The target is a bacterial carboxymuconolactone decarboxylase family protein: MKLPDTYRGVNARYPEVARAFQALGDAIHSAGPLTERERRLVKLAIAVGARLEGGVHSNARKCLYSGMQPDEVRQVALLALTTIGFPSMAAALTWIEDVIGSAKAGSHDAAAEPEEP

The starting binder is a 124-residue nanobody: AVQLQASGGGFVQPGGSLRLSCAASGFSLSTDNMGWFRQAPGKEREFVSYINSGGDFTYYADSVKGRFTISRDNSKNTVYLQMNSLRAEDTATYYCAKFKEGDNIFSPGGYDYWGQGTQVTVSS

Modelled complex:
């Protein structure tokens, strides 16, 4: 079960909470020496490990939209295999493929809904 | 000198088709991610399409999805934009550009080399 309408509703209904959450994300991104590329890969890996479909979609889009190659993004799921097991890794890989394939399928609004800062 | 040259623009009626070409000279495109942008008079350059170096990831602005197709032929050092079902709002100067790794593929600021534009005019 997906919650994309719930996320849109939360951000629209509670804009102050949404702004505070974004500010926290920005502070975390600037708090250490990791490059933007490194941070994007780590956040994708956390979403993979947490088995969060929406988080994997959002963070994989960010990786690709920064010019990373599809195989770099796929490898993040593969690296999780020895920790989360094959079925969970395969699910995450499927979610990554959703994003890689969406430009050909005519699906639109993905860029209008980043799920995490 | 390193140059990108866009060509293939012209005048076309609504519903018509054009194919734009972006040829590189002075460097090889085979390792580069590339984009197409367009600019109508008085407006900012807007993202049209993107293709990565391998050709296995493409992306399209919503306004052109389903009508335009980006492709590449690395043996000819060229990127193409096939534009079908053209509309009056597609009238613009079209530019190709080389993406700089690590930036946003949708923003003109993410690109470090720009071709000369080619004019596309769609009018009845």
């Amino acid at each position: 079960m997906k919650l994309p309408d719930t996320y849109r509703g939360v951000n629209a209904r509670y804009p102050e909470v949404a702004r505070a959450f974004q500010a926290l994300g920005d502070a975390i991104h600037s708090a250490g020496p990791l490059t933007e590329r490194e941070r994007r890969l780590v956040k994708l890996a956390i979403a993979v490990g947490a088995r969060l479909e929406g988080g994997v979609h959002s963070n994989a889009r960010k990786c690709l939209y920064s010019g990373m190659q599809p195989d770099e993004v796929r490898q993040v799921a593969l690296l999780a295999l020895t920790t989360i097991g094959f079925p969970s890794m395969a699910a995450a890989l499927t979610w990554i493929e959703d994003v890689i394939g969406s430009a050909k399928a005519g699906s639109h609004d993905a860029a209008a809904e980043p799920e995490e800062p | 000198a390193v140059q990108l040259q866009a060509s293939g623009g012209g005048f076309v009626q609504p519903g018509g088709s054009l194919r734009l070409s972006c040829a590189a000279s002075g460097f090889s495109l085979s390792t580069d991610n590339m984009g197409w942008f367009r600019q109508a008079p008085g407006k900012e350059r807007e993202f049209v399409s993107y293709i990565n170096s391998g050709g296995d990831f493409t992306y399209y602005a919503d306004s052109v999805k389903g009508r335009f197709t980006i492709s590449r032929d690395n043996s000819k050092n060229t990127v193409y934009l096939q534009m079908n079902s053209l509309r009056a709002e597609d009238t613009a100067t079209y530019y190709c550009a080389k993406f700089k790794e690590g930036d946003n593929i949708f923003s003109p600021g993410g690109y470090d080399y720009w071709g000369q534009g080619t004019q596309v005019t769609v009018s009845s």

The site centers on target residues L64 to P70, where a short loop joins two helices, flanked by target R37, A103, G106 and S107. The binder's CDR1 and CDR2 hydrogen-bond to target Q69, while CDR3 lies along target Y65 to G67. Numbering is sequential along each chain and follows no antibody scheme. All structures and binding outcomes here are computational estimates, and none has been measured. Each variant is compared with its parent, the best design so far.

D103G removes a CDR3 aspartate that grazes target Y65, S66 and G67. Under this substitution, the predicted interface becomes much stronger, and the variant becomes the parent. Glycine makes only faint contact, so the gain may come from shedding a poorly placed charge or relaxing the loop.

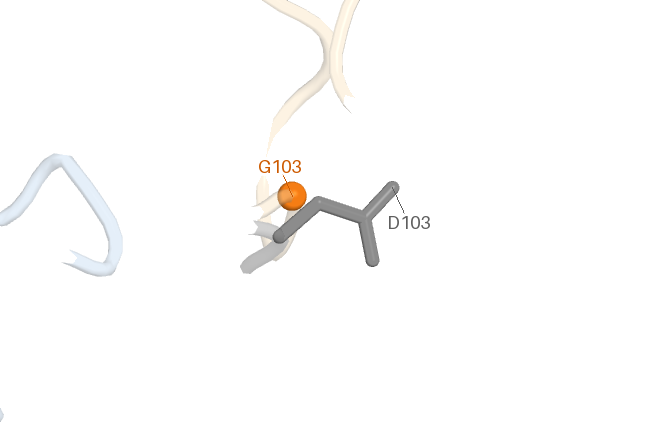
D103G, with no target residue near enough to draw; close-ups show old side chains in gray, new ones in orange and target residues in blue. Dashes in these pictures mark polar contacts in a single prediction; the text follows the consensus of the predictions, so the two can differ.

G103S adds a small side chain where glycine brushes target Y65 and S66. The computed verdict is inconsequential, and glycine stays. Serine makes the same light contacts, suggesting that losing aspartate matters more than gaining glycine's flexibility.

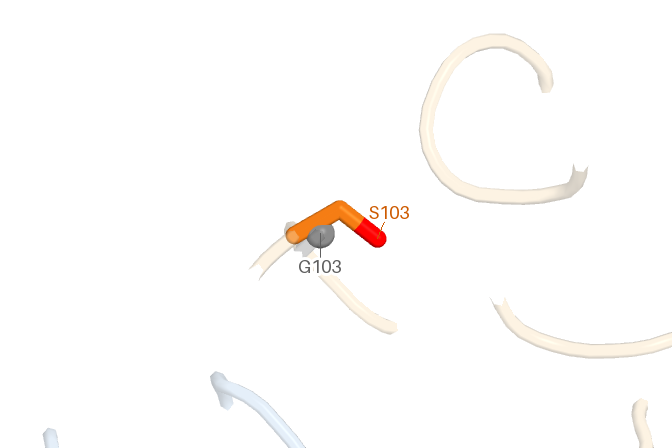
G103S, with no target residue near enough to draw.

Y50D/I105M/F106L changes a CDR2 tyrosine that grazes target G67 and two CDR3 residues resting against target Y65, with I105 also bonding to it backbone to backbone. When it comes to this trio, predicted binding gets much worse, and the parent stands. The variant cannot be placed reliably on the target. Losing two aromatic rings may be costly, but no single substitution can be blamed.

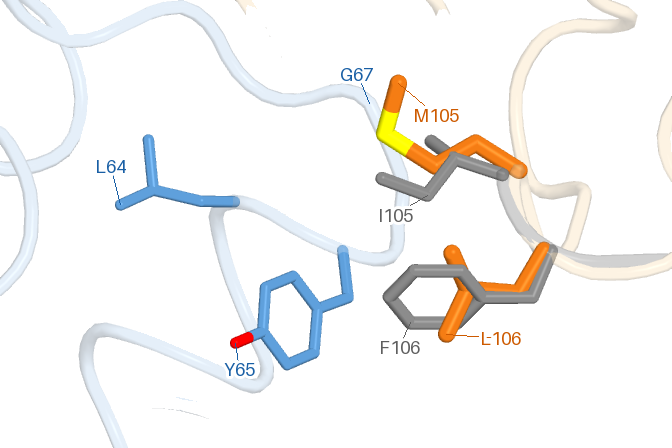
I105M and F106L laid onto the parent's pose, with target L64, Y65 and G67.

F99L replaces a CDR3 ring lying against target S66 and G67. Relative to the parent, it makes the modelled interaction stronger and is carried forward. Leucine only skims those residues, but binder N52 now presses against target Q69, binder S53 hydrogen-bonds to that glutamine, and binder F57 reaches target Y65. The smaller side chain may let CDR2 settle closer.

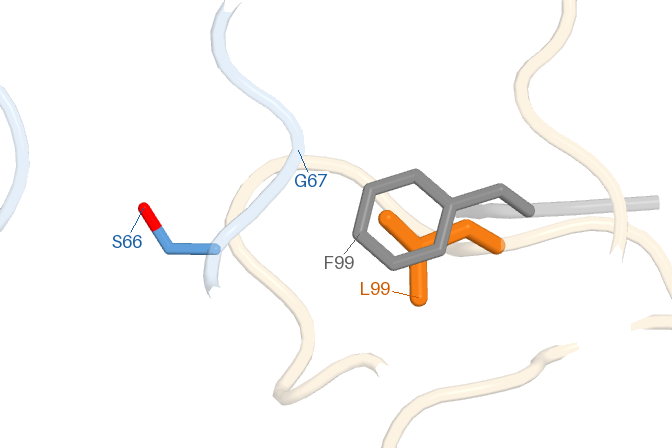
F99L beside target S66 and G67.

N52H alters the CDR2 asparagine that both hydrogen-bonds to and rests against target Q69. Computed against the parent, the outcome is strongly negative for binding, so asparagine stays. Histidine touches target Q69 without the bond, and binder N33 and S53 lose their bonds to it too. Binder D56 leaves target P70, although binder F57 gains target K104. The ring probably disrupts a shared polar network.

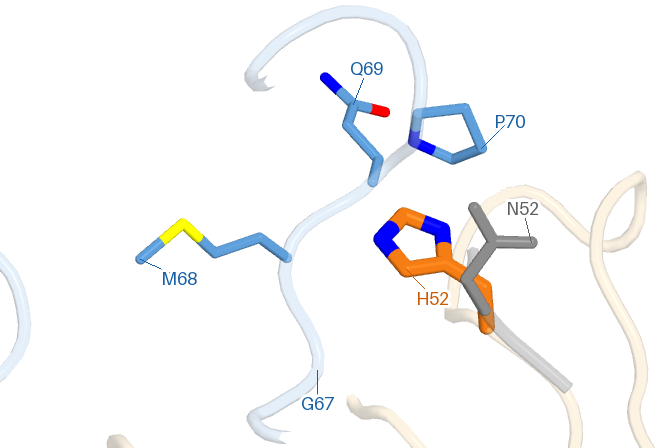
N52H beside target G67, M68, Q69 and P70.

N52Q/F57Y/G103Y lengthens that asparagine, adds a hydroxyl to the CDR2 ring nestled among target L64, Y65, P70, I100 and A103, and enlarges the glycine near target Y65 to G67. Following these substitutions, the complex is predicted to be far less stable, and none is kept. No dependable binding geometry emerges. Each adds bulk, so crowding is plausible, but their effects cannot be separated.

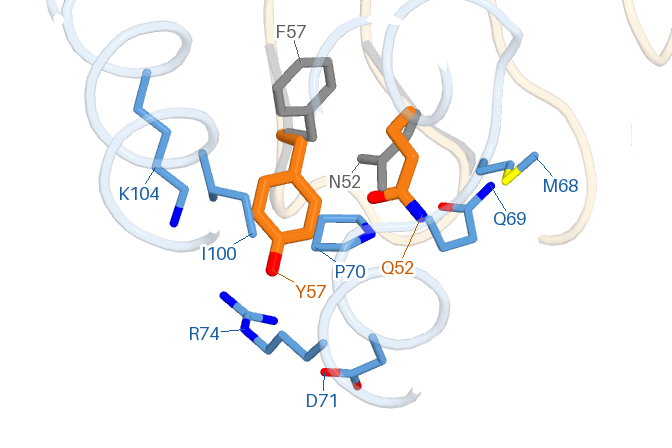
F57Y and N52Q laid onto the parent's pose, with target residues including Q69, P70 and I100.

L99Y puts a ring back where leucine skims target S66 and G67. Under L99Y, the interface is expected to become much weaker, and leucine stays. The binder's placement is now uncertain. Since leucine also outranks phenylalanine, space here is probably limited, and the hydroxyl may worsen the fit.

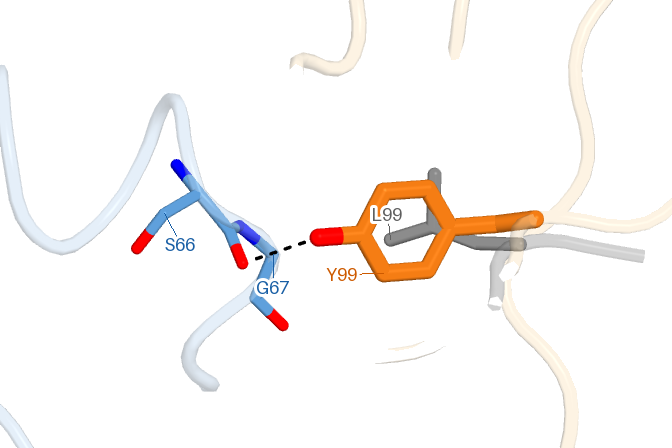
L99Y with target S66 and G67.

T58S trims a methyl group from a CDR2 residue at the fringe of target A103 and K104. The predicted verdict is neutral, and the parent is unchanged. Serine keeps the same marginal contacts, so the methyl seems to contribute little.

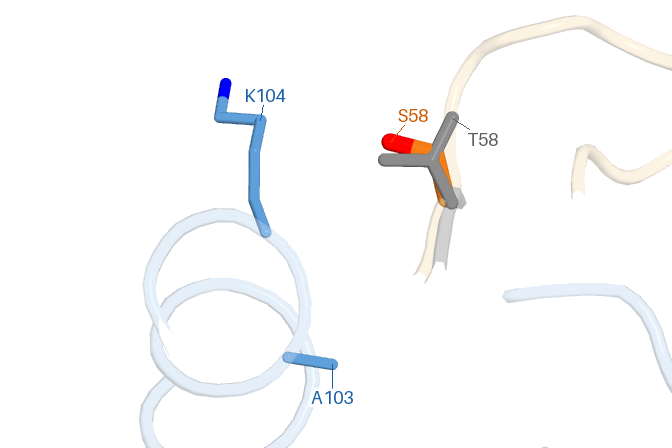
T58S beside target A103 and K104.

Y50T/G103L/I105M changes the tyrosine near target G67, the glycine near target Y65 to G67, and the isoleucine that holds target Y65. With this combination, modelled binding gets much worse, and the parent stands. There is no trustworthy arrangement from which to read contacts, and this variant alone cannot show which substitution does the harm.

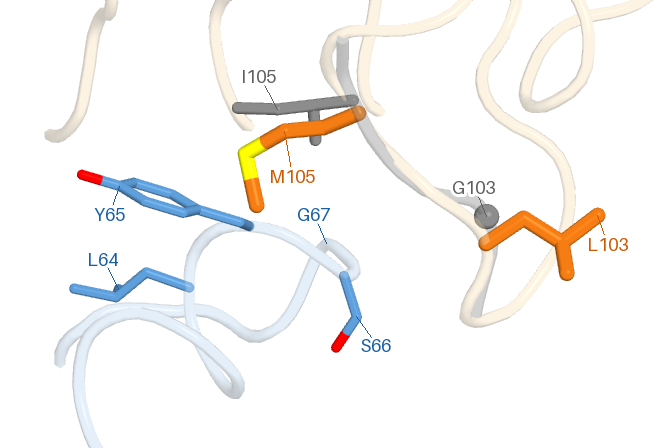
I105M and G103L laid onto the parent's pose, with target L64 to G67.

Y50W enlarges the aromatic side chain that grazes target G67. Relative to the parent, it makes the predicted interaction much weaker and is dropped. The binder finds no well-defined position, perhaps because the larger ring system does not fit beside the target loop.

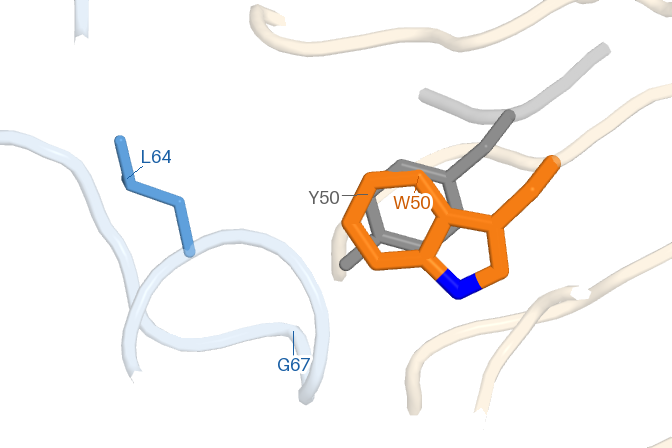
Y50W with target L64 and G67.

N52Y places a large ring where asparagine bonds to target Q69. The computed outcome is strongly negative for binding, and asparagine is retained. The complex is too uncertain to interpret, but as with histidine, a ring probably cannot reproduce the small amide's bonding geometry.

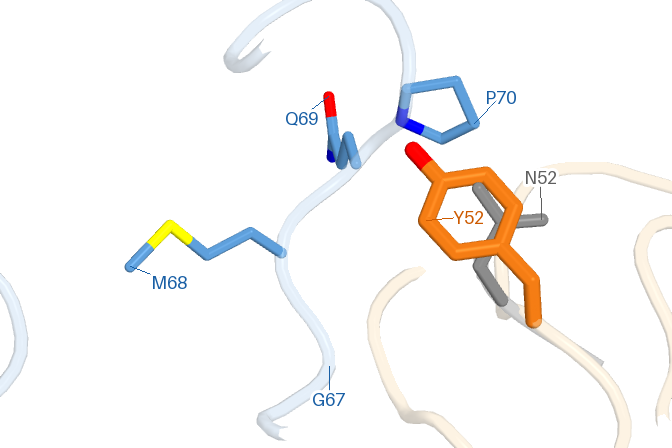
N52Y with target G67, M68, Q69 and P70.

G102T replaces a CDR3 glycine that, in this parent, only brushes target S66. Following the substitution, the modelled complex is less stable, and the parent stands. Threonine lightly touches target R37 and S66, and binder G103 gains a backbone hydrogen bond with that serine, but binder N52 loses its packing against target Q69. Branching close to the backbone may distort the loop while adding little contact.

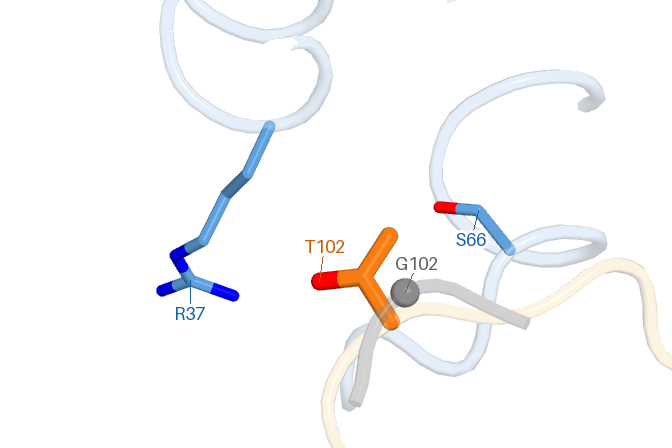
G102T beside target R37 and S66.

N52E swaps the neutral partner of target Q69 for a longer, negatively charged side chain. Under N52E, the predicted interface becomes much weaker, and the variant is set aside. The binder shifts, with glutamate lying against target P70 and forming a salt bridge to target R74, close to the like charge of target D71. Binder Y59 gains bonds to the target backbone and binder L99 meets target Q69, but binder N33 and S53 lose their hydrogen bonds to the target loop. The new contacts apparently cannot replace that network.

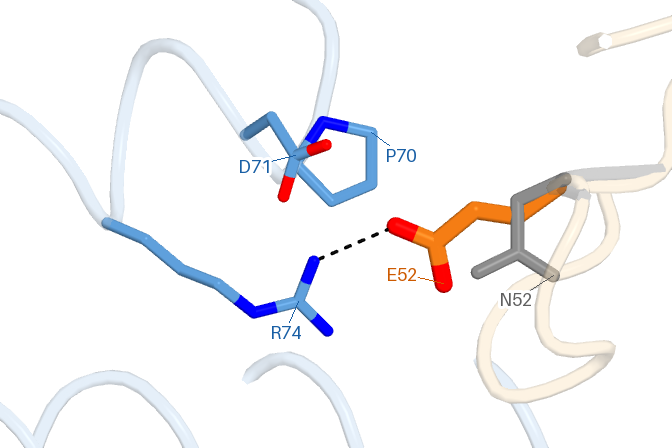
N52E, with the parent laid onto the new pose, beside target P70, D71 and R74.

L29I/S53R/G102M changes a CDR1 leucine with no lasting target contact, the serine bonded to target Q69, and the glycine near target S66. The computed verdict is beneficial, and all three are carried forward. Binder I29 still makes no steady contact, R53 trades the hydrogen bond for packing against target Q69, and M102 settles against target E36, R37, S66 and M68. Long, unbranched methionine may fill space that threonine cannot reach, although its contribution is not isolated.

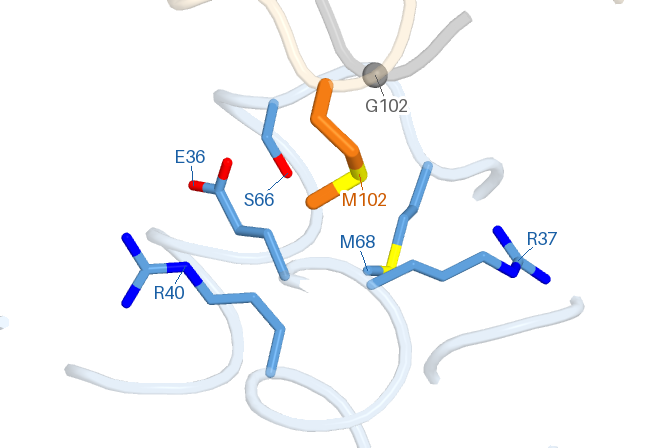
G102M among target E36, R37, R40, S66 and M68.

Y50T, now alone, shrinks the tyrosine that grazes target G67. When it comes to this substitution, predicted binding gets much worse, so tyrosine stays. Threonine makes no lasting target contact, binder D56 leaves target P70, and binder framework residue K65 loses its bond to the backbone of target G106. The tyrosine may support the surrounding binding surface, and its loss could be enough to explain the earlier Y50T/G103L/I105M result.

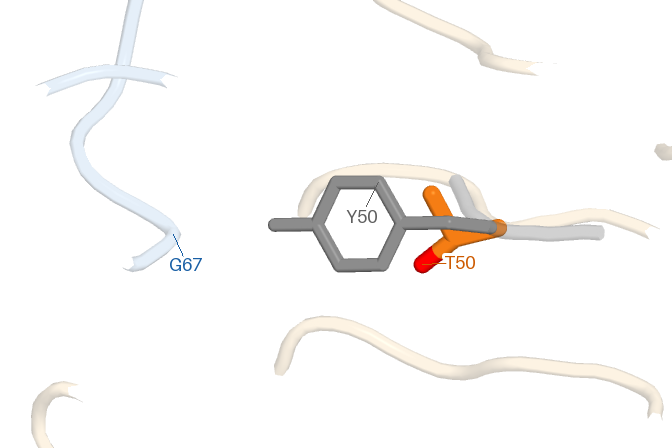
Y50T with target G67.

F57R puts a charged side chain in place of the ring seated among target L64, Y65, P70, I100 and A103. Relative to the parent, it makes the modelled interaction much weaker and is not kept. Arginine retains target I100 and A103 and bonds to the former's backbone, but gives up the other three. Binder F106 gains target H108, while binder N52 and D56 lose packing. This largely nonpolar patch probably suits a broad hydrophobic ring better.

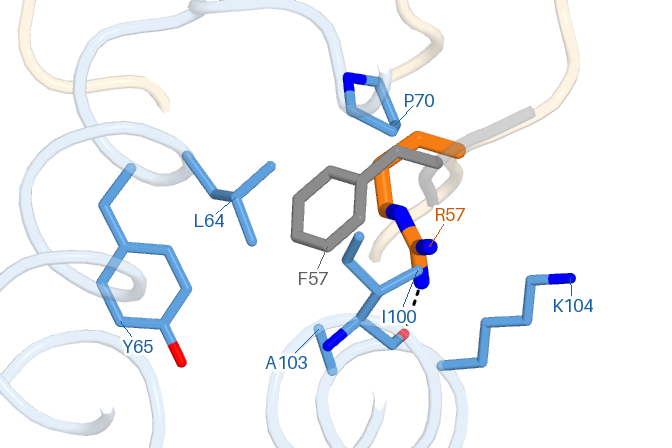
F57R among target L64, Y65, P70, I100, A103 and K104.

G54L adds bulk to a CDR2 glycine at the edge of target Q69. Computed against the parent, the outcome is flat for binding, and glycine stays. Leucine's contact is just as faint, suggesting that it points mostly away from the target.

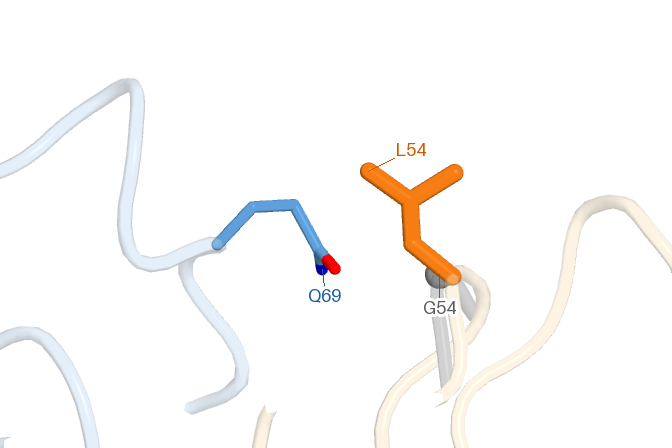
G54L beside target Q69.

The best design overall carries L29I/S53R/F99L/G102M/D103G, has a confidently modelled interface, and is predicted to bind far better than the start. Its sequence is: AVQLQASGGGFVQPGGSLRLSCAASGFSISTDNMGWFRQAPGKEREFVSYINRGGDFTYYADSVKGRFTISRDNSKNTVYLQMNSLRAEDTATYYCAKLKEMGNIFSPGGYDYWGQGTQVTVSS

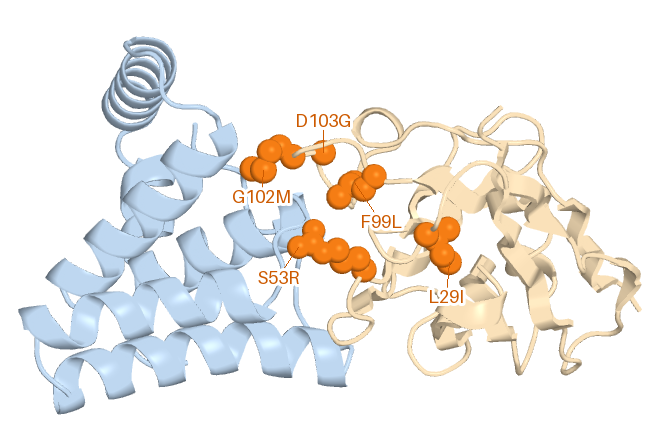
The final complex, with the target in pale blue, the binder in pale orange and side chains that differ from the start as orange spheres.

The predictions favor a binder that holds the target's G67 to Q69 loop with short, neutral amides at binder N33 and N52 and covers the neighboring surface with hydrophobic side chains. Binder F57 fills the patch between target L64, P70 and I100, while binder Y59, I105 and F106 surround target Y65, and binder K65 reaches target G106 and S107. On the binder, the predictions also favor tyrosine at 50 despite its slight contact, leucine over an aromatic ring at 99, and glycine or serine at 103. Methionine at 102 extends the interface toward target E36 and R37, though it is supported only together with binder I29 and R53. Binder positions 54 and 58 tolerate the substitutions tried. The changes to avoid, by these predictions, are a larger or charged residue at 52, arginine at 57, threonine or tryptophan at 50, tyrosine at 99, threonine at 102 and aspartate at 103.